Sequence edits to a minibinder against the bacterial fluoride channel FluC

Target, the fluoride-specific ion channel FluC: MLRLVYIATGGAIGAVARYSVSGWVQNFGQGTFPWGTLFVNTAGSLLIGLFFGLSELTSVSPAARLFFAVGFLGAFTTFSTYSLETLNLLRDKETMLAFVNIGLNNLLTLAFVFGGYLLSRYVVTFLK

Starting minibinder: DSPLEFAIRVAFRVAARRIEYGKKNPDLSDEEVVEIVMRGNAAVDAAIAQGDDEAVEEFERYLN

Modelled complex:
Amino acid sequence: MLRLVYIATGGAIGAVARYSVSGWVQNFGQGTFPWGTLFVNTAGSLLIGLFFGLSELTSVSPAARLFFAVGFLGAFTTFSTYSLETLNLLRDKETMLAFVNIGLNNLLTLAFVFGGYLLSRYVVTFLK
Amino acid sequence: DSPLEFAIRVAFRVAARRIEYGKKNPDLSDEEVVEIVMRGNAAVDAAIAQGDDEAVEEFERYLN
Repeated sequence: MLRLVYIATGGAIGAVARYSVSGWVQNFGQGTFPWGTLFVNTAGSLLIGLFFGLSELTSVSPAARLFFAVGFLGAFTTFSTYSLETLNLLRDKETMLAFVNIGLNNLLTLAFVFGGYLLSRYVVTFLK
Repeated sequence: DSPLEFAIRVAFRVAARRIEYGKKNPDLSDEEVVEIVMRGNAAVDAAIAQGDDEAVEEFERYLN
């Protein structure tokens, strides 16, 4: 069955990419704030917005959708890690950072999904 | 194992189990596919965070 092959392969690559990128980004941050998770969620939102917008303007194969959108980006972004990190900030009495984490993971991801969608319009125009 | 080598190992272990399950169950519904994907992703995430494969073993038991 090819559905799970595409999703599983994309997901494995996506999980490793999230680990590497979030760890790398976290090394530049200071303090207890989870910069790595914020970056991967925000970047992933940009990419899914771009992918969705391109799929409206071009023919996107079912394999590409399963591999990249469902598999890779599904594993690259993480709601559960963001939620756990928010809980840990609250447990550590870092209440301000917990609310900042909630606000940024929601507001920036929404802004970037719209940004990616709009960017898809320029990408199609430019590539023509 | 370095942390990166461990991450690669658990990610592809989960991928292999999903593929095996799909071969044994060729007519999975979309809901079943979503559940397997969500549980597998959570298992890899937890295993990497904890540095052990306990969550992956739990995922494998779910598939049995």

The site was almost entirely helical. It comprised a largely hydrophobic stretch of the target from R3 to S20 and a second segment from G74 to L84. All structures and binding effects described here were predicted by computation, and none was measured in the laboratory.

Each candidate was made from, and compared with, the best design so far, termed the template. Edits always refer to the binder. The first template was the starting design, which could not be placed reliably on the target.

Candidate 1. D45M replaced an aspartate in helix 2 whose contacts could not be assigned. In silico, the edit lowered affinity for the target, and it was dropped. The binding mode remained uncertain, so no contact explained the cost of exchanging this charge for a hydrophobic side chain.

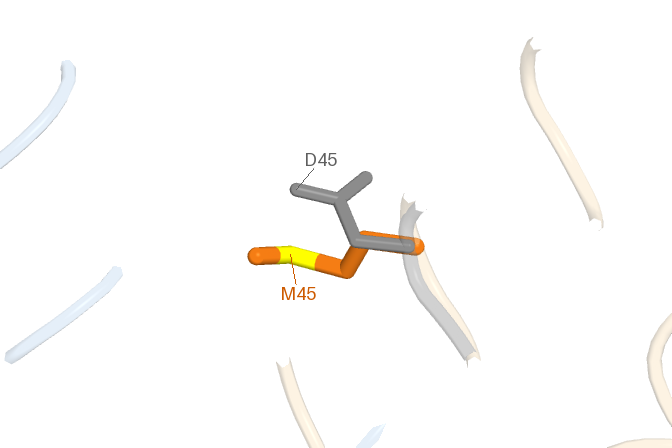
D45M, with the old binder laid onto the new pose, the old side chain gray and the new one orange; target residues, blue elsewhere, are too distant to be drawn. In every panel, a dashed line is a polar contact in that particular model; the discussion ignores those that don't recur across predictions.

Candidate 2. A7S+I19V+P26K changed two residues in helix 1 and a loop proline, none with known partners. With these edits, the modelled association seemed to deteriorate, and the template was kept. No reliable pose emerged, and the loss could not be assigned to any one edit.

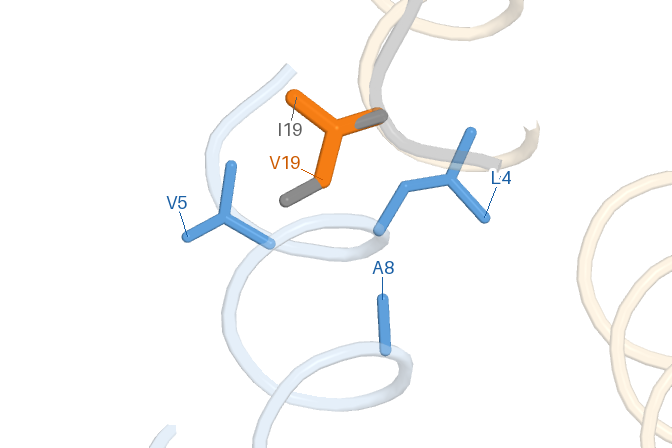
I19V, with target L4, V5 and A8.

Candidate 3. N41L made a polar position in helix 2 hydrophobic; what the asparagine touched was unknown. The computed verdict was reduced binding, and the edit was discarded. The binder still lacked a dependable placement, leaving the cause open.

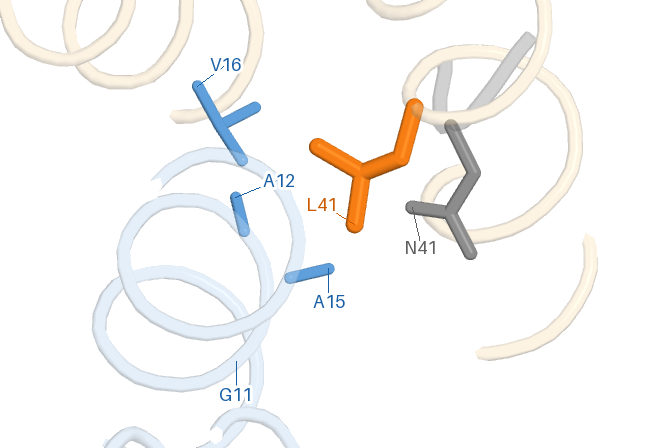
N41L, with the old binder laid onto the new pose, beside target G11, A12, A15 and V16.

Candidate 4. I19V alone shortened the helix 1 isoleucine, whose contacts were undefined. The prediction flagged a possible affinity loss, and I19 stayed. The pose was again too uncertain to supply a reason, although the result suggested that this edit had contributed to the outcome of candidate 2.

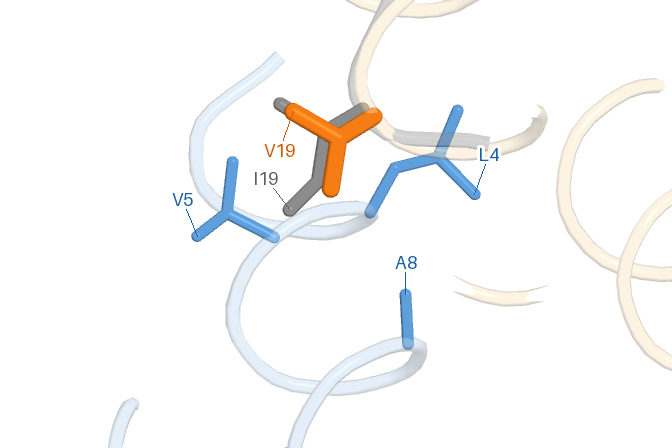
I19V as a single edit, with target L4, V5 and A8.

Candidate 5. A15L enlarged a helix 1 alanine with no assignable partners. This edit was predicted to hurt binding and was not retained. Leucine needs more room than alanine, but crowding could not be established without a trustworthy pose.

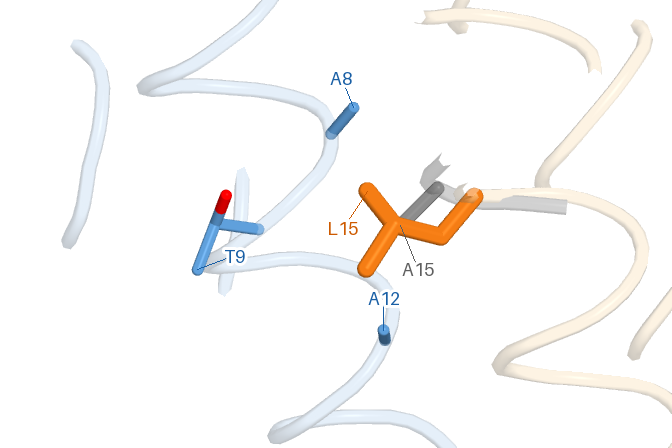
A15L, with target A8, T9 and A12.

Candidate 6. I48M exchanged a branched helix 2 residue, also without defined contacts, for a longer and more flexible one. When it was introduced, the predicted verdict for binding was improvement, and the candidate became the template. The binder now adopted a credible pose, with M48 lying against target A15 and Y19. Methionine probably adapted better than isoleucine to the surface formed by a small methyl group and an aromatic ring.

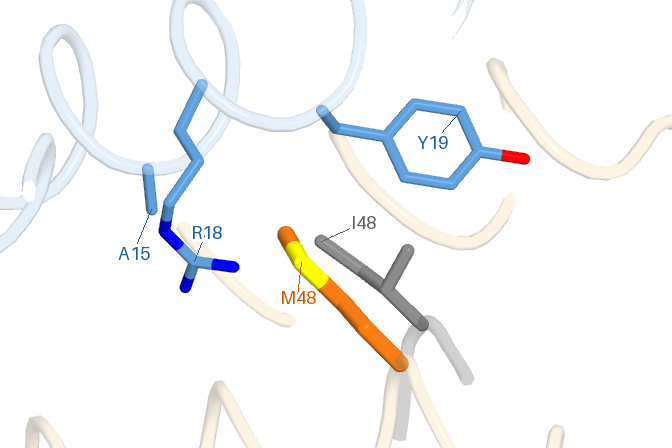
I48M, with target A15, R18 and Y19.

Candidate 7. A49E replaced the next residue in helix 2, an alanine that made no persistent contact. In silico, the edit raised affinity, and it was carried forward. E49 formed hydrogen bonds with the side chain and backbone of target T81 and rested against target T81 and L84. Glutamate apparently had the reach that alanine lacked, offering its carboxylate to polar groups and its methylenes to the adjoining surface.

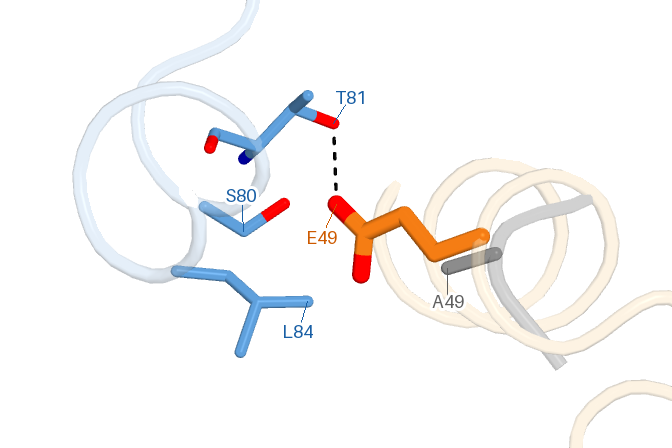
A49E, with target S80, T81 and L84.

Candidate 8. I8E+R18Q altered helix 1, where I8 had touched target V16 and R18 had touched target A8. With this pair, the modelled association seemed to improve, and both edits entered the template. The new residues kept the same partners, while binder V33 gained contact with target L4. Both edits made the binder's net charge more negative, which may have suited a site bearing arginines, but this candidate did not separate their contributions.

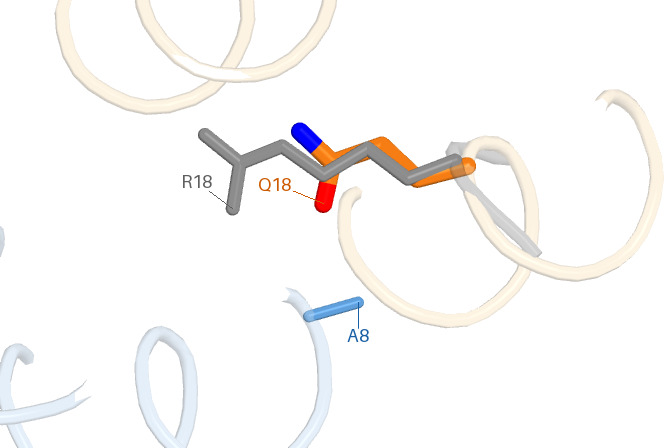
R18Q, with target A8.

Candidate 9. V33L lengthened the helix 2 valine that lay against target L4. The computed verdict was essentially unchanged binding, so V33 was kept. L33 reached target R3 and I7 as well as L4, yet this wider contact brought no evident benefit.

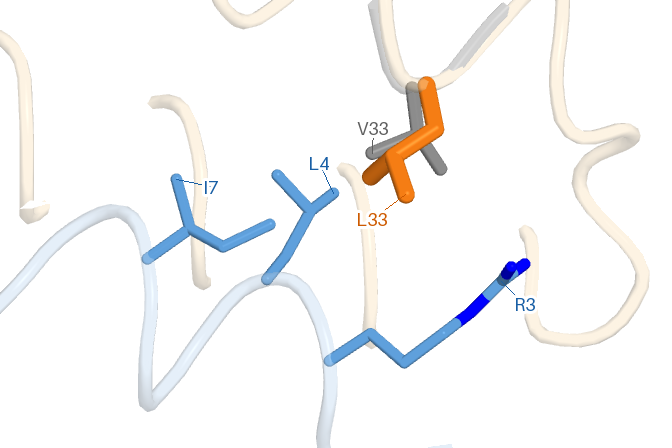
V33L, with target R3, L4 and I7.

Candidate 10. L4Q+G40A+Y62F placed an edit in each helix. Binder L4 had leaned on target Y19, whereas G40 and Y62 had no lasting contact with the target. The prediction flagged a possible affinity gain, and all three edits were adopted. Q4 preserved the Y19 contact and added a hydrogen bond to target S20, while A40 and F62 stayed off the interface. Binder M48 renewed its packing against target Y19, and V33 lost its packing against target L4. The new hydrogen bond and the higher helix propensity of alanine were both plausible contributors, but neither was tested alone.

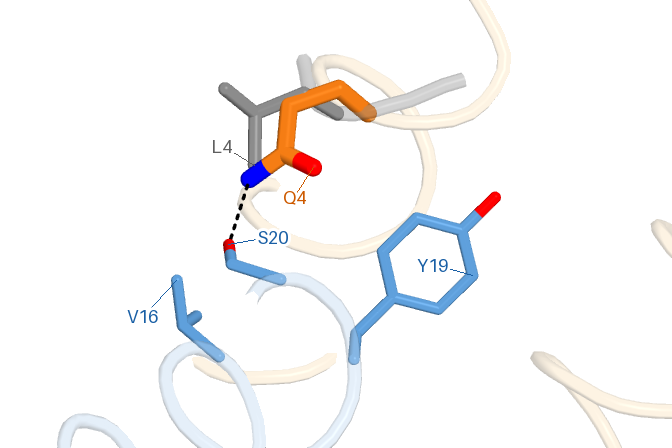
L4Q, with target V16, Y19 and S20.

Candidate 11. R13K exchanged basic residues at a helix 1 position that did not consistently meet the target. It was predicted to make little difference to binding, and the template stood. K13 likewise found no stable partner, as would be expected of a conservative change outside the interface.

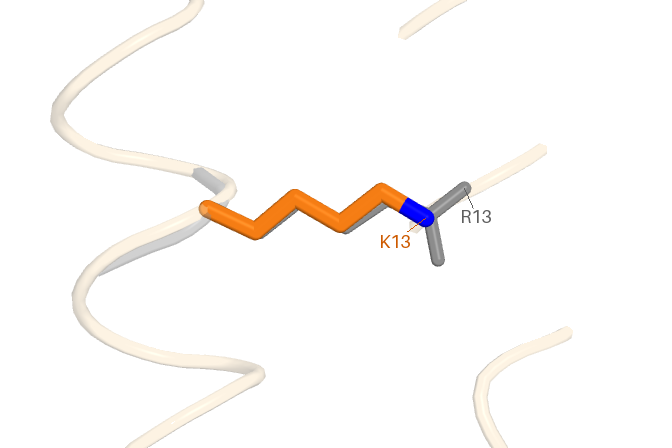
R13K, with no target residue near enough to be drawn.

Candidate 12. P3Y replaced a proline near the start of helix 1 that only grazed target Y19. When it was introduced, the predicted verdict was impairment, and P3 was retained. Y3 also merely brushed Y19, and binder M48 lost its packing against that residue. The larger ring may have disturbed a neighbouring interaction without providing one of its own.

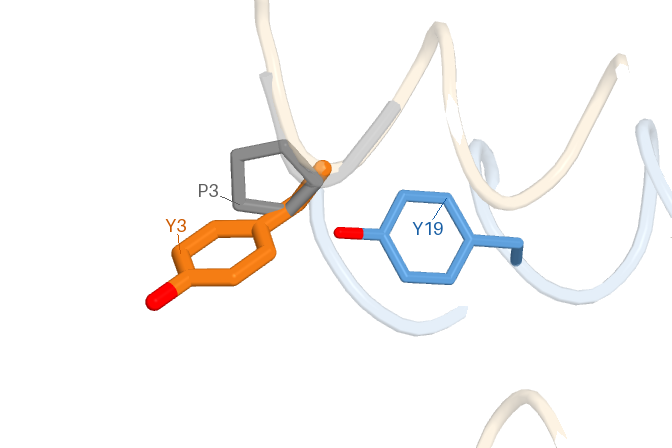
P3Y, with target Y19.

Candidate 13. Q18R restored the original arginine in helix 1, where glutamine had contacted target A8. In silico, the reversion lowered affinity sharply, and Q18 stayed. Binder R18 still touched A8, and V33 regained target L4, so the contacts did not explain the loss. An unfavourable positive charge near this hydrophobic part of the target was one possibility. The result supported a role for R18Q in candidate 8.

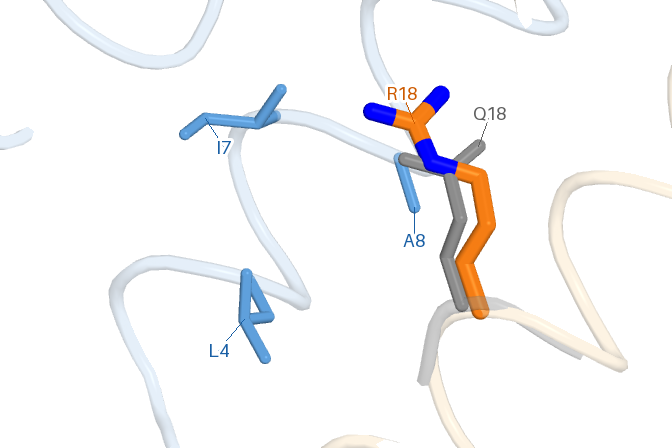
Q18R, with target L4, I7 and A8.

Candidate 14. G22L+P26V+L28D altered the end of helix 1 and the following loop. G22 had lightly touched target M1 and L4, P26 had skimmed target M1, and the L28 backbone had formed a hydrogen bond with target R3. With these edits, the modelled association seemed to deteriorate severely, and none was kept. The binder could no longer be placed with confidence. Added bulk at position 22, loss of the loop proline or the new charge at position 28 could each have been responsible.

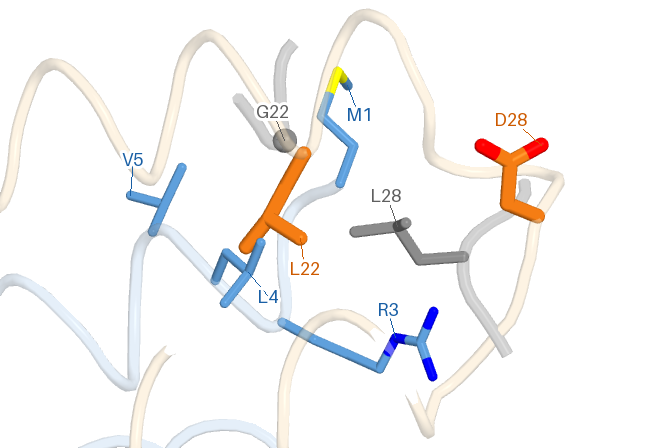
G22L and L28D, with the variant laid onto the earlier design's pose, beside target M1, R3, L4 and V5.

Candidate 15. I19M replaced the helix 1 isoleucine, which now sat against target V5 and A8. The computed verdict was much the same binding, and the template was unchanged. M19 kept V5 but lost A8, while binder I36 gained target L4. These shifts in hydrophobic contact may have offset one another.

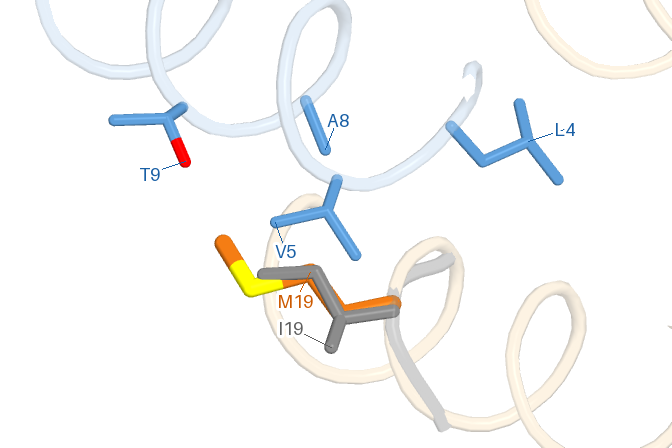
I19M, with target L4, V5, A8 and T9.

Candidate 16. L28Q changed the loop leucine whose backbone was hydrogen-bonded to target R3. The prediction flagged a possible affinity gain, and the candidate became the template. Q28 kept that bond, and both Q28 and binder I36 now lay against target L4, although binder A11 lost contact with target A12. Glutamine may have suited the edge of the interface, where its methylenes could pack while its neutral amide remained solvated.

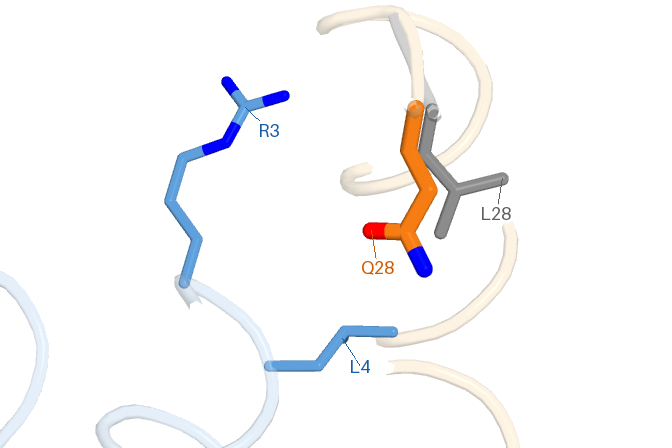
L28Q, with target R3 and L4.

Candidate 17. V37Y put an aromatic ring in place of a helix 2 valine that rested on target I7. It was predicted to hurt binding greatly and was rejected. Y37 touched target I7, G11, V70 and G71 and formed hydrogen bonds to the backbone of target V70, G71 and A75. Binder A11 and N41 also gained target A12 and A75, respectively. However, binder I36 lost target L4, and D45 lost its hydrogen bond to target T78. The ring probably displaced helix 2, trading established interactions for less useful ones.

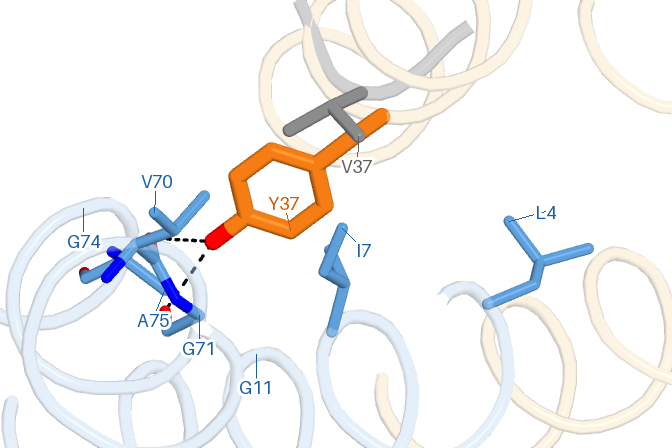
V37Y, with target L4, I7, G11, V70, G71, G74 and A75.

Candidate 18. V44Y enlarged another helix 2 valine, which had made only marginal contact with target A15. When it was introduced, the predicted verdict was severe impairment, and V44 was kept. The complex no longer had a reliable pose. The light contact made by valine may have reflected a gap too narrow for tyrosine.

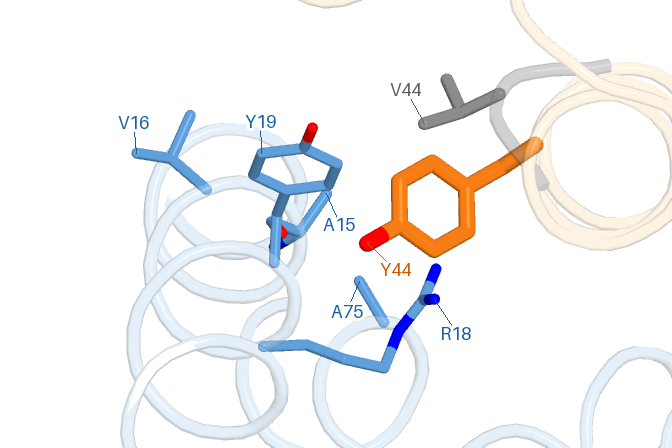
V44Y, with the variant laid onto the earlier design's pose, beside target A15, V16, R18, Y19 and A75.

Candidate 19. Y21F+V33A trimmed two side chains. Y21 in helix 1 had grazed target L4, and V33 in helix 2 had brushed target R3, L4 and I7. In silico, the pair lowered affinity substantially, and neither edit was adopted. Neither new residue held a contact with the target. Binder A11 regained target A12, but Q4 lost its packing against target Y19, Q28 its backbone bond to target R3, and I36 its contact with target L4. One or both of the original residues may have supported the binder's seating despite touching the target so lightly.

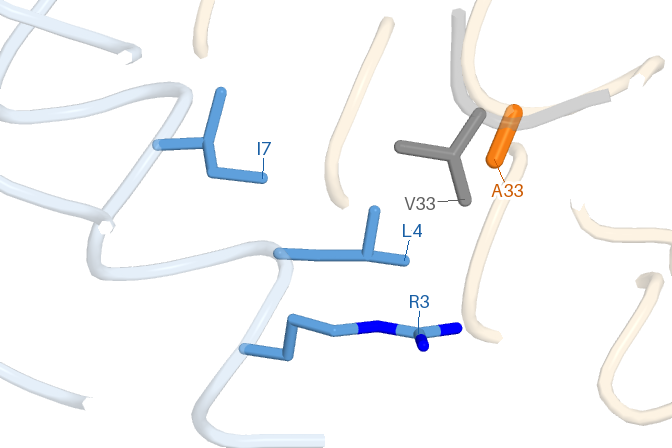
V33A, with target R3, L4 and I7.

The best design overall was candidate 16, which carried L4Q+I8E+R18Q+L28Q+G40A+I48M+A49E+Y62F. Its predicted binding was far better than that of the starting design, and its interface was modelled with confidence.

Final sequence: DSPQEFAERVAFRVAARQIEYGKKNPDQSDEEVVEIVMRANAAVDAAMEQGDDEAVEEFERFLN

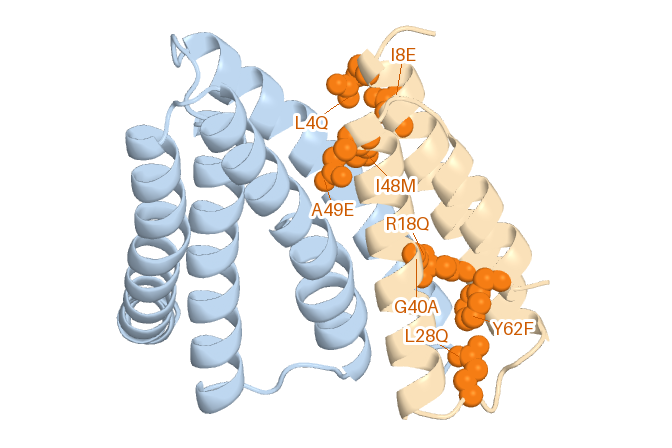
The whole final complex, with the target pale blue, the binder pale orange and the side chains that differ from the start as orange spheres.

Taken together, the predictions favoured compact hydrophobic packing along the target's first helix, bordered by polar contacts. In binder helix 1, A7 met target Y19, A15 met target A8, and I19 covered target V5 and A8, with methionine tolerated at position 19. Neutral glutamine was strongly preferred to arginine at binder position 18. Q4, bonded to target S20, and E8, against target V16, were accepted only alongside other edits. In the loop, glutamine was favoured over leucine at position 28, beside target R3 and L4.

In helix 2, the favoured design placed aliphatic I36 and V37 against target L4 and I7, and flexible M48 against target A15 and Y19. Acidic side chains supplied the polar anchors. D30, which was never varied, formed a salt bridge with target R3. D45 paired with target R18 and bonded to target T78 and S80, while E49 bonded to target S80 and T81.

The predictions disfavoured tyrosine at binder positions 3, 37 and 44, the combined edits at 22, 26 and 28, and joint trimming of 21 and 33. On the weaker evidence of uncertain poses, they also disfavoured A15L, I19V, N41L and D45M. Overall, they favoured flexible side chains that reached nearby partners while leaving the main packing and acidic anchors in place.